The target is an MbcA/ParS/Xre antitoxin family protein from *Photobacterium leiognathi*, possibly one domain of it: MYMNIEYTQKNIRELGLDIFGDEVLFQKWLQTPIPALAGKTPNELCNTKDGRIQVWHVLSAIRYGDFS
The starting binder is a nanobody: DVQLVESGGGLVQPGGSLRLSCAASGRTFSIVAMGWFRQAPGKEREFVVAIRRGGGTYDAVSLEGRFTISRDNAKNTVYLQINSLRPEDTAVYYCASSDDVAAERLSLPEEYDYWGQGTLVTVSS

Folding the sequences together gives this model.
Amino acid sequence: MYMNIEYTQKNIRELGLDIFGDEVLFQKWLQTPIPALAGKTPNELCNTKDGRIQVWHVLSAIRYGDFS
Amino acid sequence: DVQLVESGGGLVQPGGSLRLSCAASGRTFSIVAMGWFRQAPGKEREFVVAIRRGGGTYDAVSLEGRFTISRDNAKNTVYLQINSLRPEDTAVYYCASSDDVAAERLSLPEEYDYWGQGTLVTVSS
């Protein structure tokens, strides 16, 4: 299983900048408690693989929109 | 705060096209997304299209791609291109903006913090 490559800090950053278009706004998002993350910040979750998977799925929902 | 001003509405013939504009002013550096909604007489306000600051666009599937959002050089003005106009497209069109980095579902009016006054589009029958 090569899940680590897909859920790296680098890949999260690339997707986040694609969404927000601005480093300052992406950094603000990383520090914001997110309801979809049970009120945790993306920054505090990115320290573990399981946390990065959660952050990636939130960013994917934001980027690719209305599938749900 | 943010102020939004729509323009470009008017009377058009079926099959025609129209481009609406929405100029944002004020604290525009915090805008993360802008969108277009519409409200026909006697109906609920309906999502049309939105664009995120990073350039991603989102449109209502039911509108069959006839509505395209774009953003111009100042990044504070968005446009709504409406093609193949039909009488059922008659509505007041509203521009909206969000400065909430946590906004996720841009089809929901609740995600938007500021709204314009609306511009009327009438498609003759």
Residues are numbered sequentially along each chain as shown. Every structure here is a computed model, and the direction of each binding change was likewise predicted by computation, with no measurement to confirm it.

The first round tested G54W in CDR2, the second of the binder's antigen-binding loops. G54 has no side chain, and its backbone hydrogen-bonded to the backbone of the target's I19. The replacement is predicted to be strongly deleterious, and the starting design remained the incumbent. With W54 the model did not settle on a reliable placement, so there are no new contacts to read. A likely reason is bulk: a large indole has to fit where the two backbones had run close together.

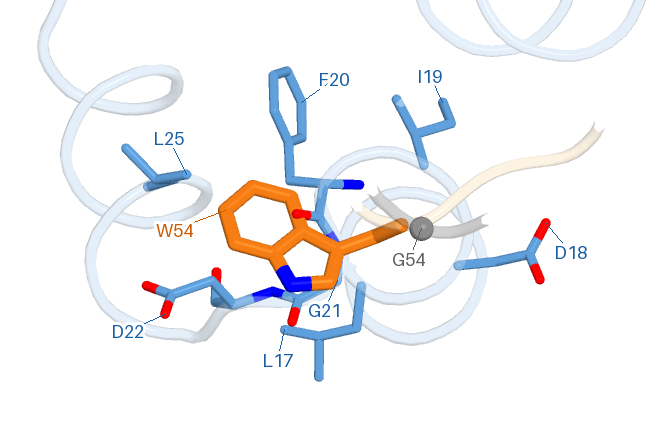
G54W in CDR2, with the old side chain in gray, the new one in orange and the target's L17, D18, I19, F20, G21, D22 and L25 in blue. Here and below, any dashes link polar atoms that lie close in one sampled model; the discussion ignores those that don't recur across predictions.

Next came E104N in CDR3, the third loop. In the incumbent, E104 lay against the target's I62, a helix residue, using the carbon part of its side chain. N104 came out far behind in the prediction, and E104 was kept. The modelled complex lost its definition, so no replacement contact can be named. Asparagine is shorter and still polar, which probably leaves it less able to cover a greasy isoleucine.

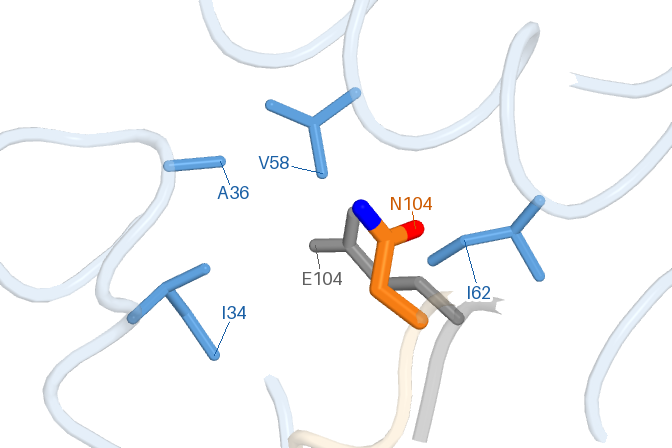
E104N in CDR3, near the target's I34, A36, V58 and I62.

The third round returned to CDR2 with R53Y. R53 rested on the target's F20 and L25, two hydrophobic helix residues. Tyrosine is predicted to impair binding severely, and the incumbent stood. No dependable pose emerged for Y53. An aromatic ring might have been expected to suit F20, so greasy contact alone does not seem to be what this position supplies. The arginine's positive charge, close to the target's acidic D22, may matter too.

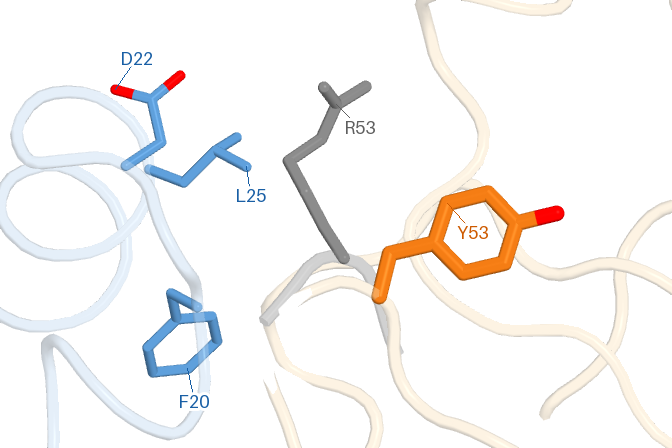
R53Y in CDR2, with the target's F20, D22 and L25.

The same position was then given a branched aliphatic side chain, R53I. The arginine being replaced still sat over the target's F20 and L25. This replacement, too, is predicted to be highly harmful, and R53 stayed in place. Once more the model could not place the binder with confidence. Isoleucine is hydrophobic like its would-be neighbors but carries no charge and has a shorter reach, which fits the idea that arginine offers something beyond oily surface.

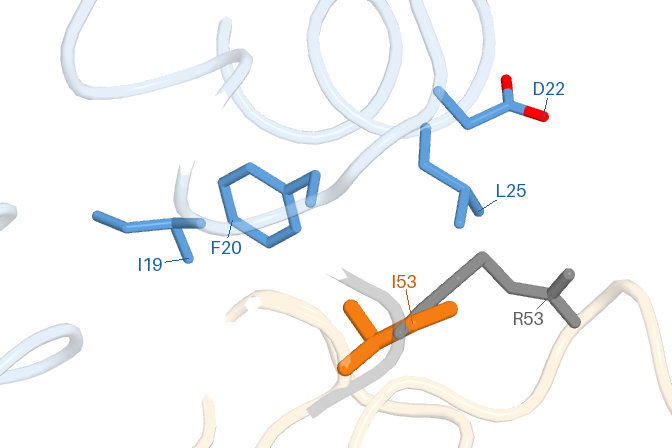
R53I in CDR2, with the target's I19, F20, D22 and L25.

V101I, in CDR3, adds a single methylene group. V101 was nestled among the target's F20, K28, W29 and T32, where a helix gives way to a loop. Small as the change is, the prediction put it far behind, and the incumbent was unchanged. The interface was not modelled clearly enough to show where I101 would go. The pocket around V101 may be too snug for even slightly more bulk.

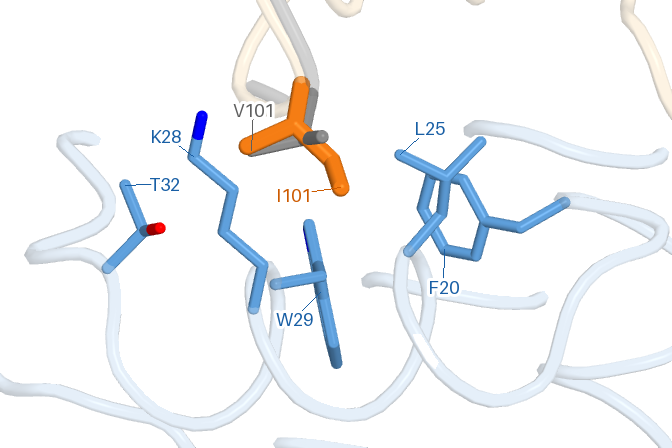
V101I in CDR3, surrounded by the target's F20, L25, K28, W29 and T32.

In the following round the replacement was F29S, in CDR1, the first loop. F29 sat at the edge of the interface, with no more than a glancing contact to the target's L25. Serine is predicted to be beneficial, by a plain margin, and S29 was carried forward in a new incumbent. S29 grazes L25 much as the phenylalanine did, so the contacts do not explain the gain.

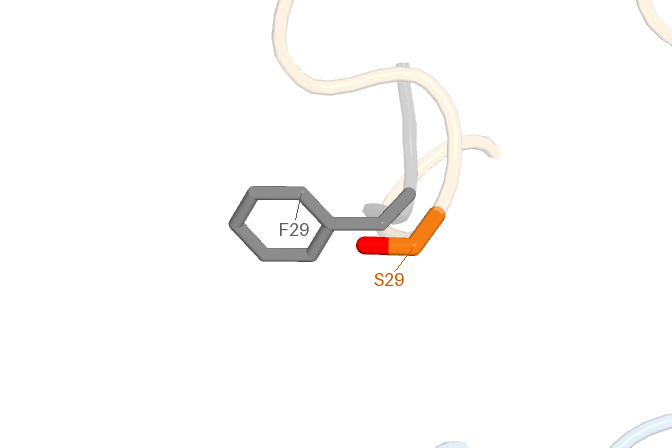
F29S in CDR1, where no target residue lies close enough to be drawn.

With S29 in place, A102L was tried in CDR3, next door to V101. A102 brushed lightly against the target's W29 and I34. The replacement is predicted to be neutral, and the incumbent kept its alanine. L102 did make firmer contact, with T32 and I34, and the binder's E104 gained a contact with the target's A61. Against that, Y58 of the binder lost its side-chain hydrogen bond to the backbone of I62. The gains and the loss may roughly cancel.

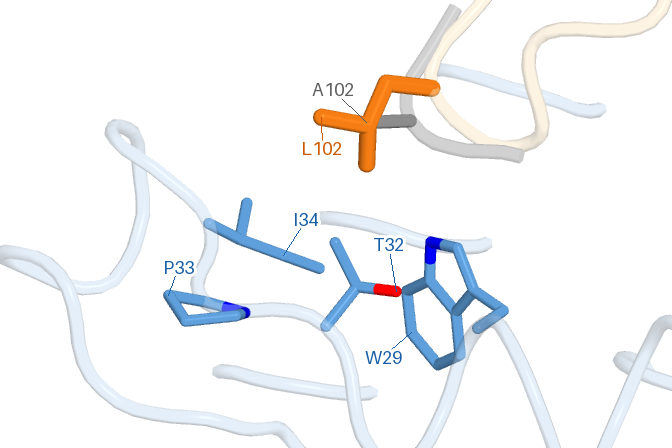
A102L in CDR3, with the target's W29, T32, P33 and I34.

V101I was then repeated, this time on the incumbent carrying S29. There V101 leaned on the target's F20, K28 and W29. The prediction was again strongly unfavorable, and valine was retained. This time the model did give a readable interface, in which I101 touched F20, L25, K28, W29 and T32, a wider set than valine had. More contact therefore did not mean better predicted binding. Strain from fitting the larger side chain is a possible cause, though the contacts cannot show it.

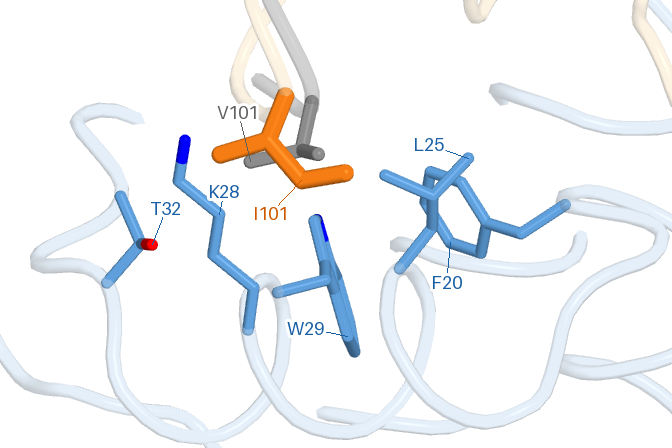
V101I on the S29 background, with the target's F20, L25, K28, W29 and T32.

R53Q gave position 53 a polar side chain without a charge. In this incumbent R53 covered the target's F20 and G21. Glutamine came out behind in the prediction, clearly but less drastically than tyrosine or isoleucine had, and R53 was kept. Q53 still reached F20 but let go of G21. Tyrosine, isoleucine and glutamine share one thing, the absence of arginine's positive charge, and that is the simplest inference that covers all of them.

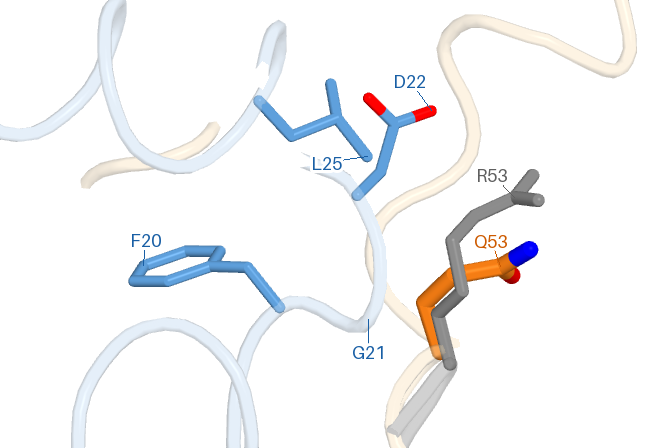
R53Q in CDR2, with the target's F20, G21, D22 and L25.

The next replacement, S30E, sat beside S29 in CDR1. S30 only skimmed the target's L25. Glutamate is predicted to improve binding, by a plain margin, and it joined S29 in the new incumbent. E30 itself still did no more than skim L25. The visible differences were in CDR3, where V101 now also met L25, while E104 and R105 both reached the target's F67. The benefit may be indirect, through a better-settled CDR3, but the model does not show how one loop would influence the other.

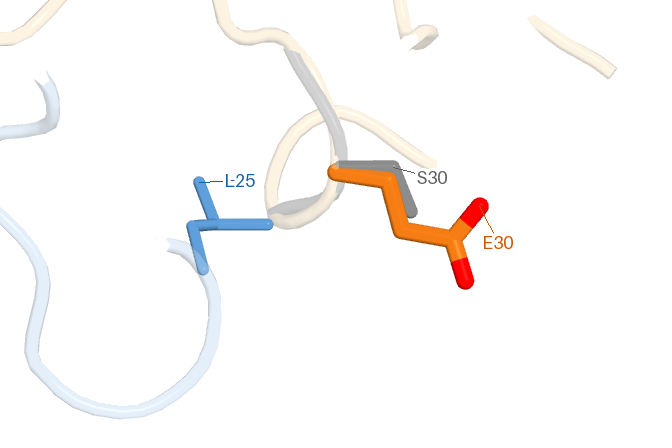
S30E in CDR1, near the target's L25.

R105Q tested one of those CDR3 residues. R105 lay against the target's F67, an aromatic loop residue close to the end of the chain shown. The replacement is predicted to be harmful, to a plain degree, and the arginine stayed. Q105 kept its contact with F67, but the binder's Y58 lost touch with the target's G65, and E104 lost F67. Glutamine is shorter and uncharged, so it may hold this edge of the interface less firmly.

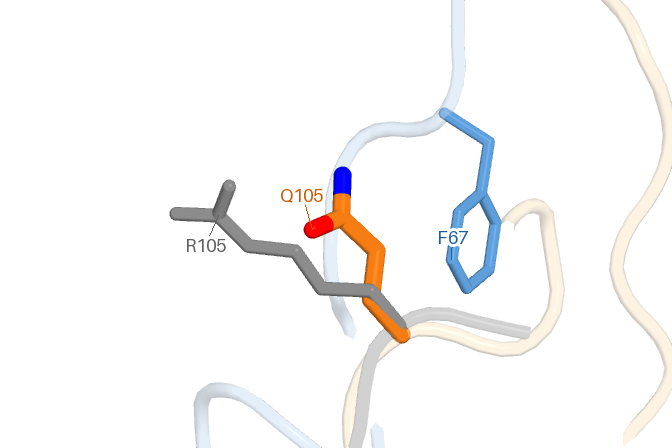
R105Q in CDR3, with the target's F67.

Position 54 came up again with G54D. As before, G54 contributed a backbone-to-backbone hydrogen bond with the target's I19. Aspartate is predicted to be very damaging, and the incumbent was left as it was. The model again failed to produce a trustworthy pose. Aspartate is far smaller than tryptophan, so the trouble at this site may start with having any side chain at all; a negative charge near the target's D18 would hardly help.

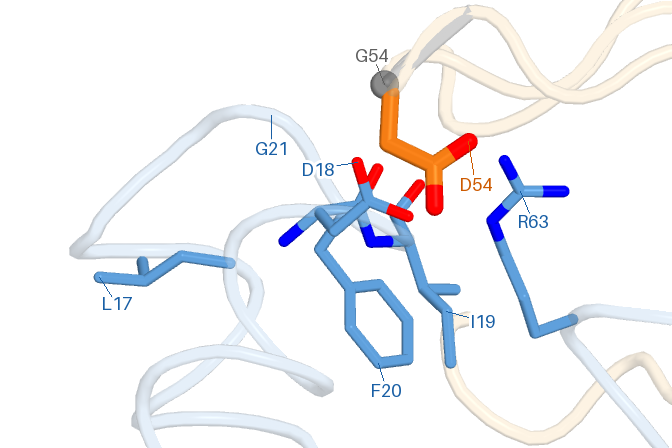
G54D in CDR2, laid onto the earlier design's pose, with the target's L17, D18, I19, F20, G21 and R63.

E104Y put an aromatic side chain where asparagine had been tried earlier. E104 was in contact with the target's I62 and F67. The tyrosine comes out ahead in the prediction, by a plain margin, and it was carried forward alongside S29 and E30. Y104 covered A36 and A61 as well as I62 and F67. This patch of the target is almost wholly hydrophobic, so a broad aromatic ring probably suits it better than a charged chain or a short polar one.

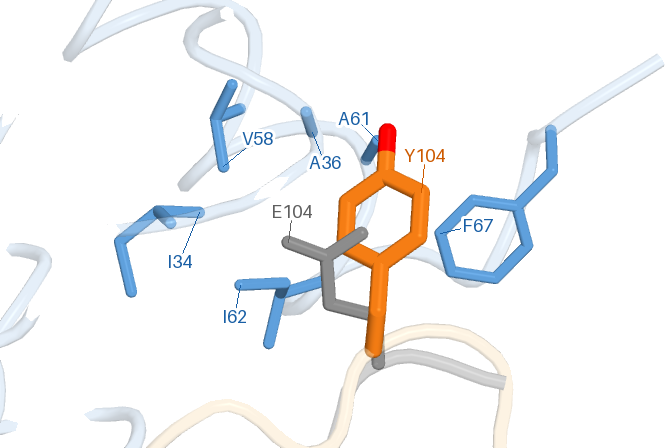
E104Y in CDR3, with the target's I34, A36, V58, A61, I62 and F67.

E30P revisited CDR1 on this newer incumbent. E30 was making its usual slight contact with the target's L25. Proline is predicted to be deleterious, plainly though not drastically, and E30 was retained. P30 pressed more closely on L25, yet the binder's V32 lost its own contact with L25, and V101 lost F20. Proline restricts the backbone, so it may have shifted the loop at the expense of better-placed neighbors.

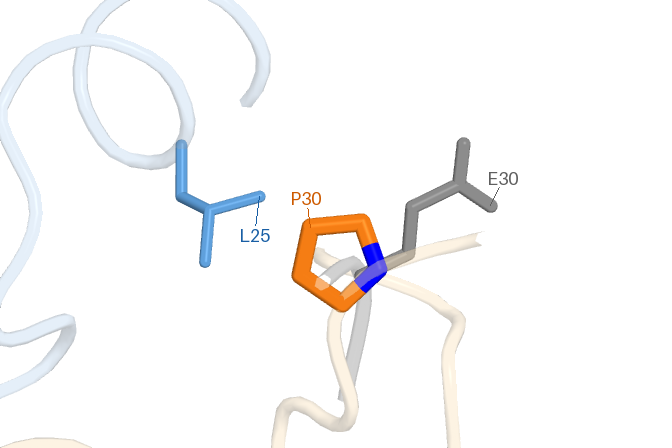
E30P in CDR1, near the target's L25.

V101A approached the CDR3 pocket from the other direction, with a smaller side chain. V101 was in contact with the target's F20, L25, K28, W29 and T32. Alanine is predicted to weaken binding badly, and valine held its place. No confident arrangement of the complex was found. Trimming the side chain probably leaves the pocket underfilled, and since isoleucine also fared badly, the fit seems to be exacting in both directions.

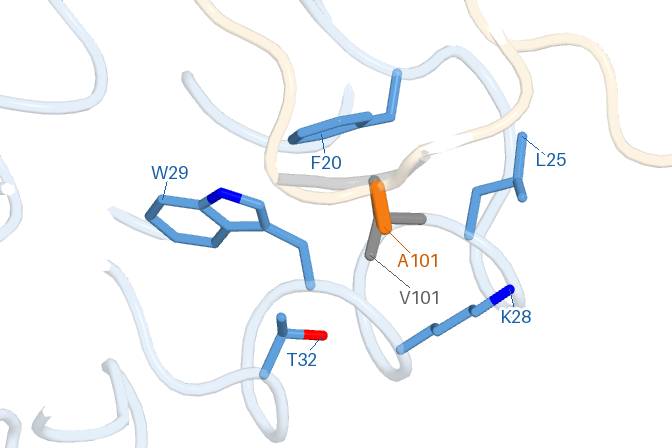
V101A in CDR3, with the target's F20, L25, K28, W29 and T32.

R52S changed the arginine just before R53 in CDR2. R52 was packed along the target's I62. The serine variant fell far behind in the prediction, so the incumbent was not altered. The model lost its grip on the binding mode, leaving nothing to compare contact by contact. Serine is too short to span the ground an arginine covers, and the loss of that reach is the likeliest reason.

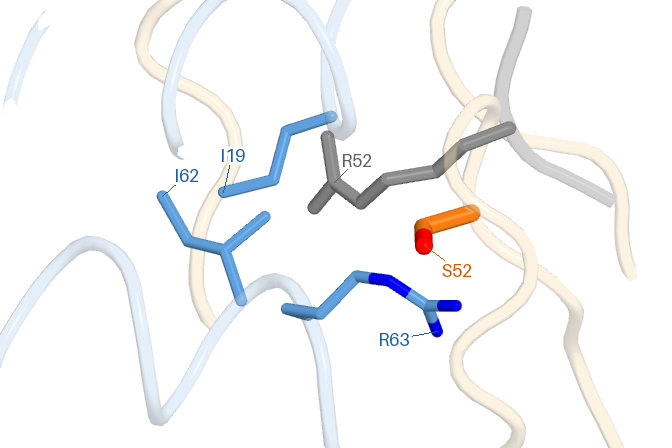
R52S in CDR2, with the target's I19, I62 and R63.

I31R, in CDR1, replaced a hydrophobic residue with a long charged one. I31 had only a marginal contact with the target's L25. Arginine is predicted to be severely harmful, and the incumbent remained. R31 found no lasting partner on the target. The binder's R53 did gain a salt bridge with the target's D22, but V101 lost L25, and the new ion pair evidently did not compensate. A charged side chain with nothing to pair with may be costly beside a greasy surface.

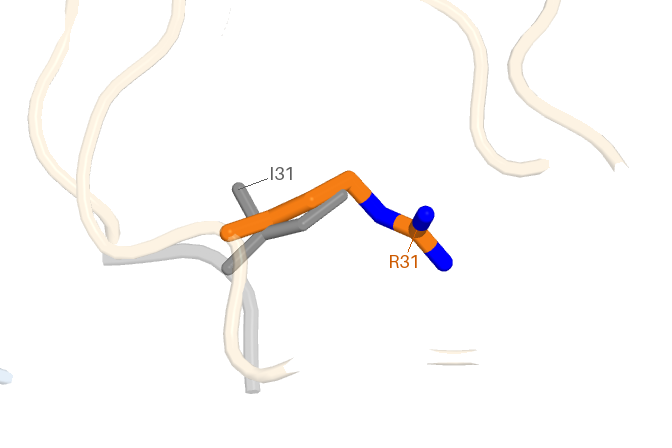
I31R in CDR1, where no target residue is close enough to be drawn.

That was the last round. The overall best is the incumbent from the E104Y round, which carries F29S/S30E/E104Y and is predicted to bind far better than the starting design: DVQLVESGGGLVQPGGSLRLSCAASGRTSEIVAMGWFRQAPGKEREFVVAIRRGGGTYDAVSLEGRFTISRDNAKNTVYLQINSLRPEDTAVYYCASSDDVAAYRLSLPEEYDYWGQGTLVTVSS

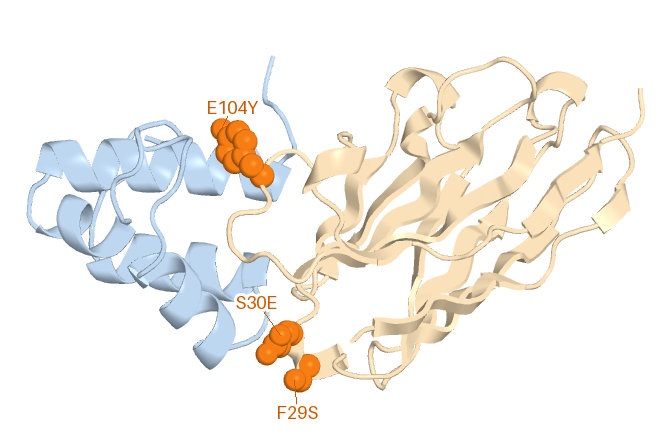
The whole final complex, with the target in pale blue, the binder in pale orange and the side chains of S29, E30 and Y104 as orange spheres.

The predictions favor a binder that meets this target mainly through CDR2 and CDR3. At position 101 they favor valine and nothing tried on either side of it: alanine and isoleucine both fared very badly against the pocket formed by the target's F20, L25, K28, W29 and T32. Position 104 faces A36, A61, I62 and F67 and calls for a broad aromatic side chain; a short polar one is best avoided. Position 105 favors arginine over glutamine beside F67.

In CDR2, position 54 should stay glycine, so that its backbone can keep bonding to I19. Positions 52 and 53 both favor arginine. At 53, aromatic, aliphatic and neutral polar side chains all lost ground; at 52 only serine was tried, so the case there is thinner.

CDR1 works more at the margin. Serine at 29 and glutamate at 30 are favored for reasons the contacts leave largely open, while proline at 30 and arginine at 31 are to be avoided. Position 102 appears tolerant, since leucine did no better or worse than alanine. V32 and Y58 also touch the target but were never varied, so their importance is untested even by prediction. The broader lesson is that fit counted for more than the amount of contact: isoleucine at 101 and proline at 30 each touched more of the target directly, and both were predicted to bind less well.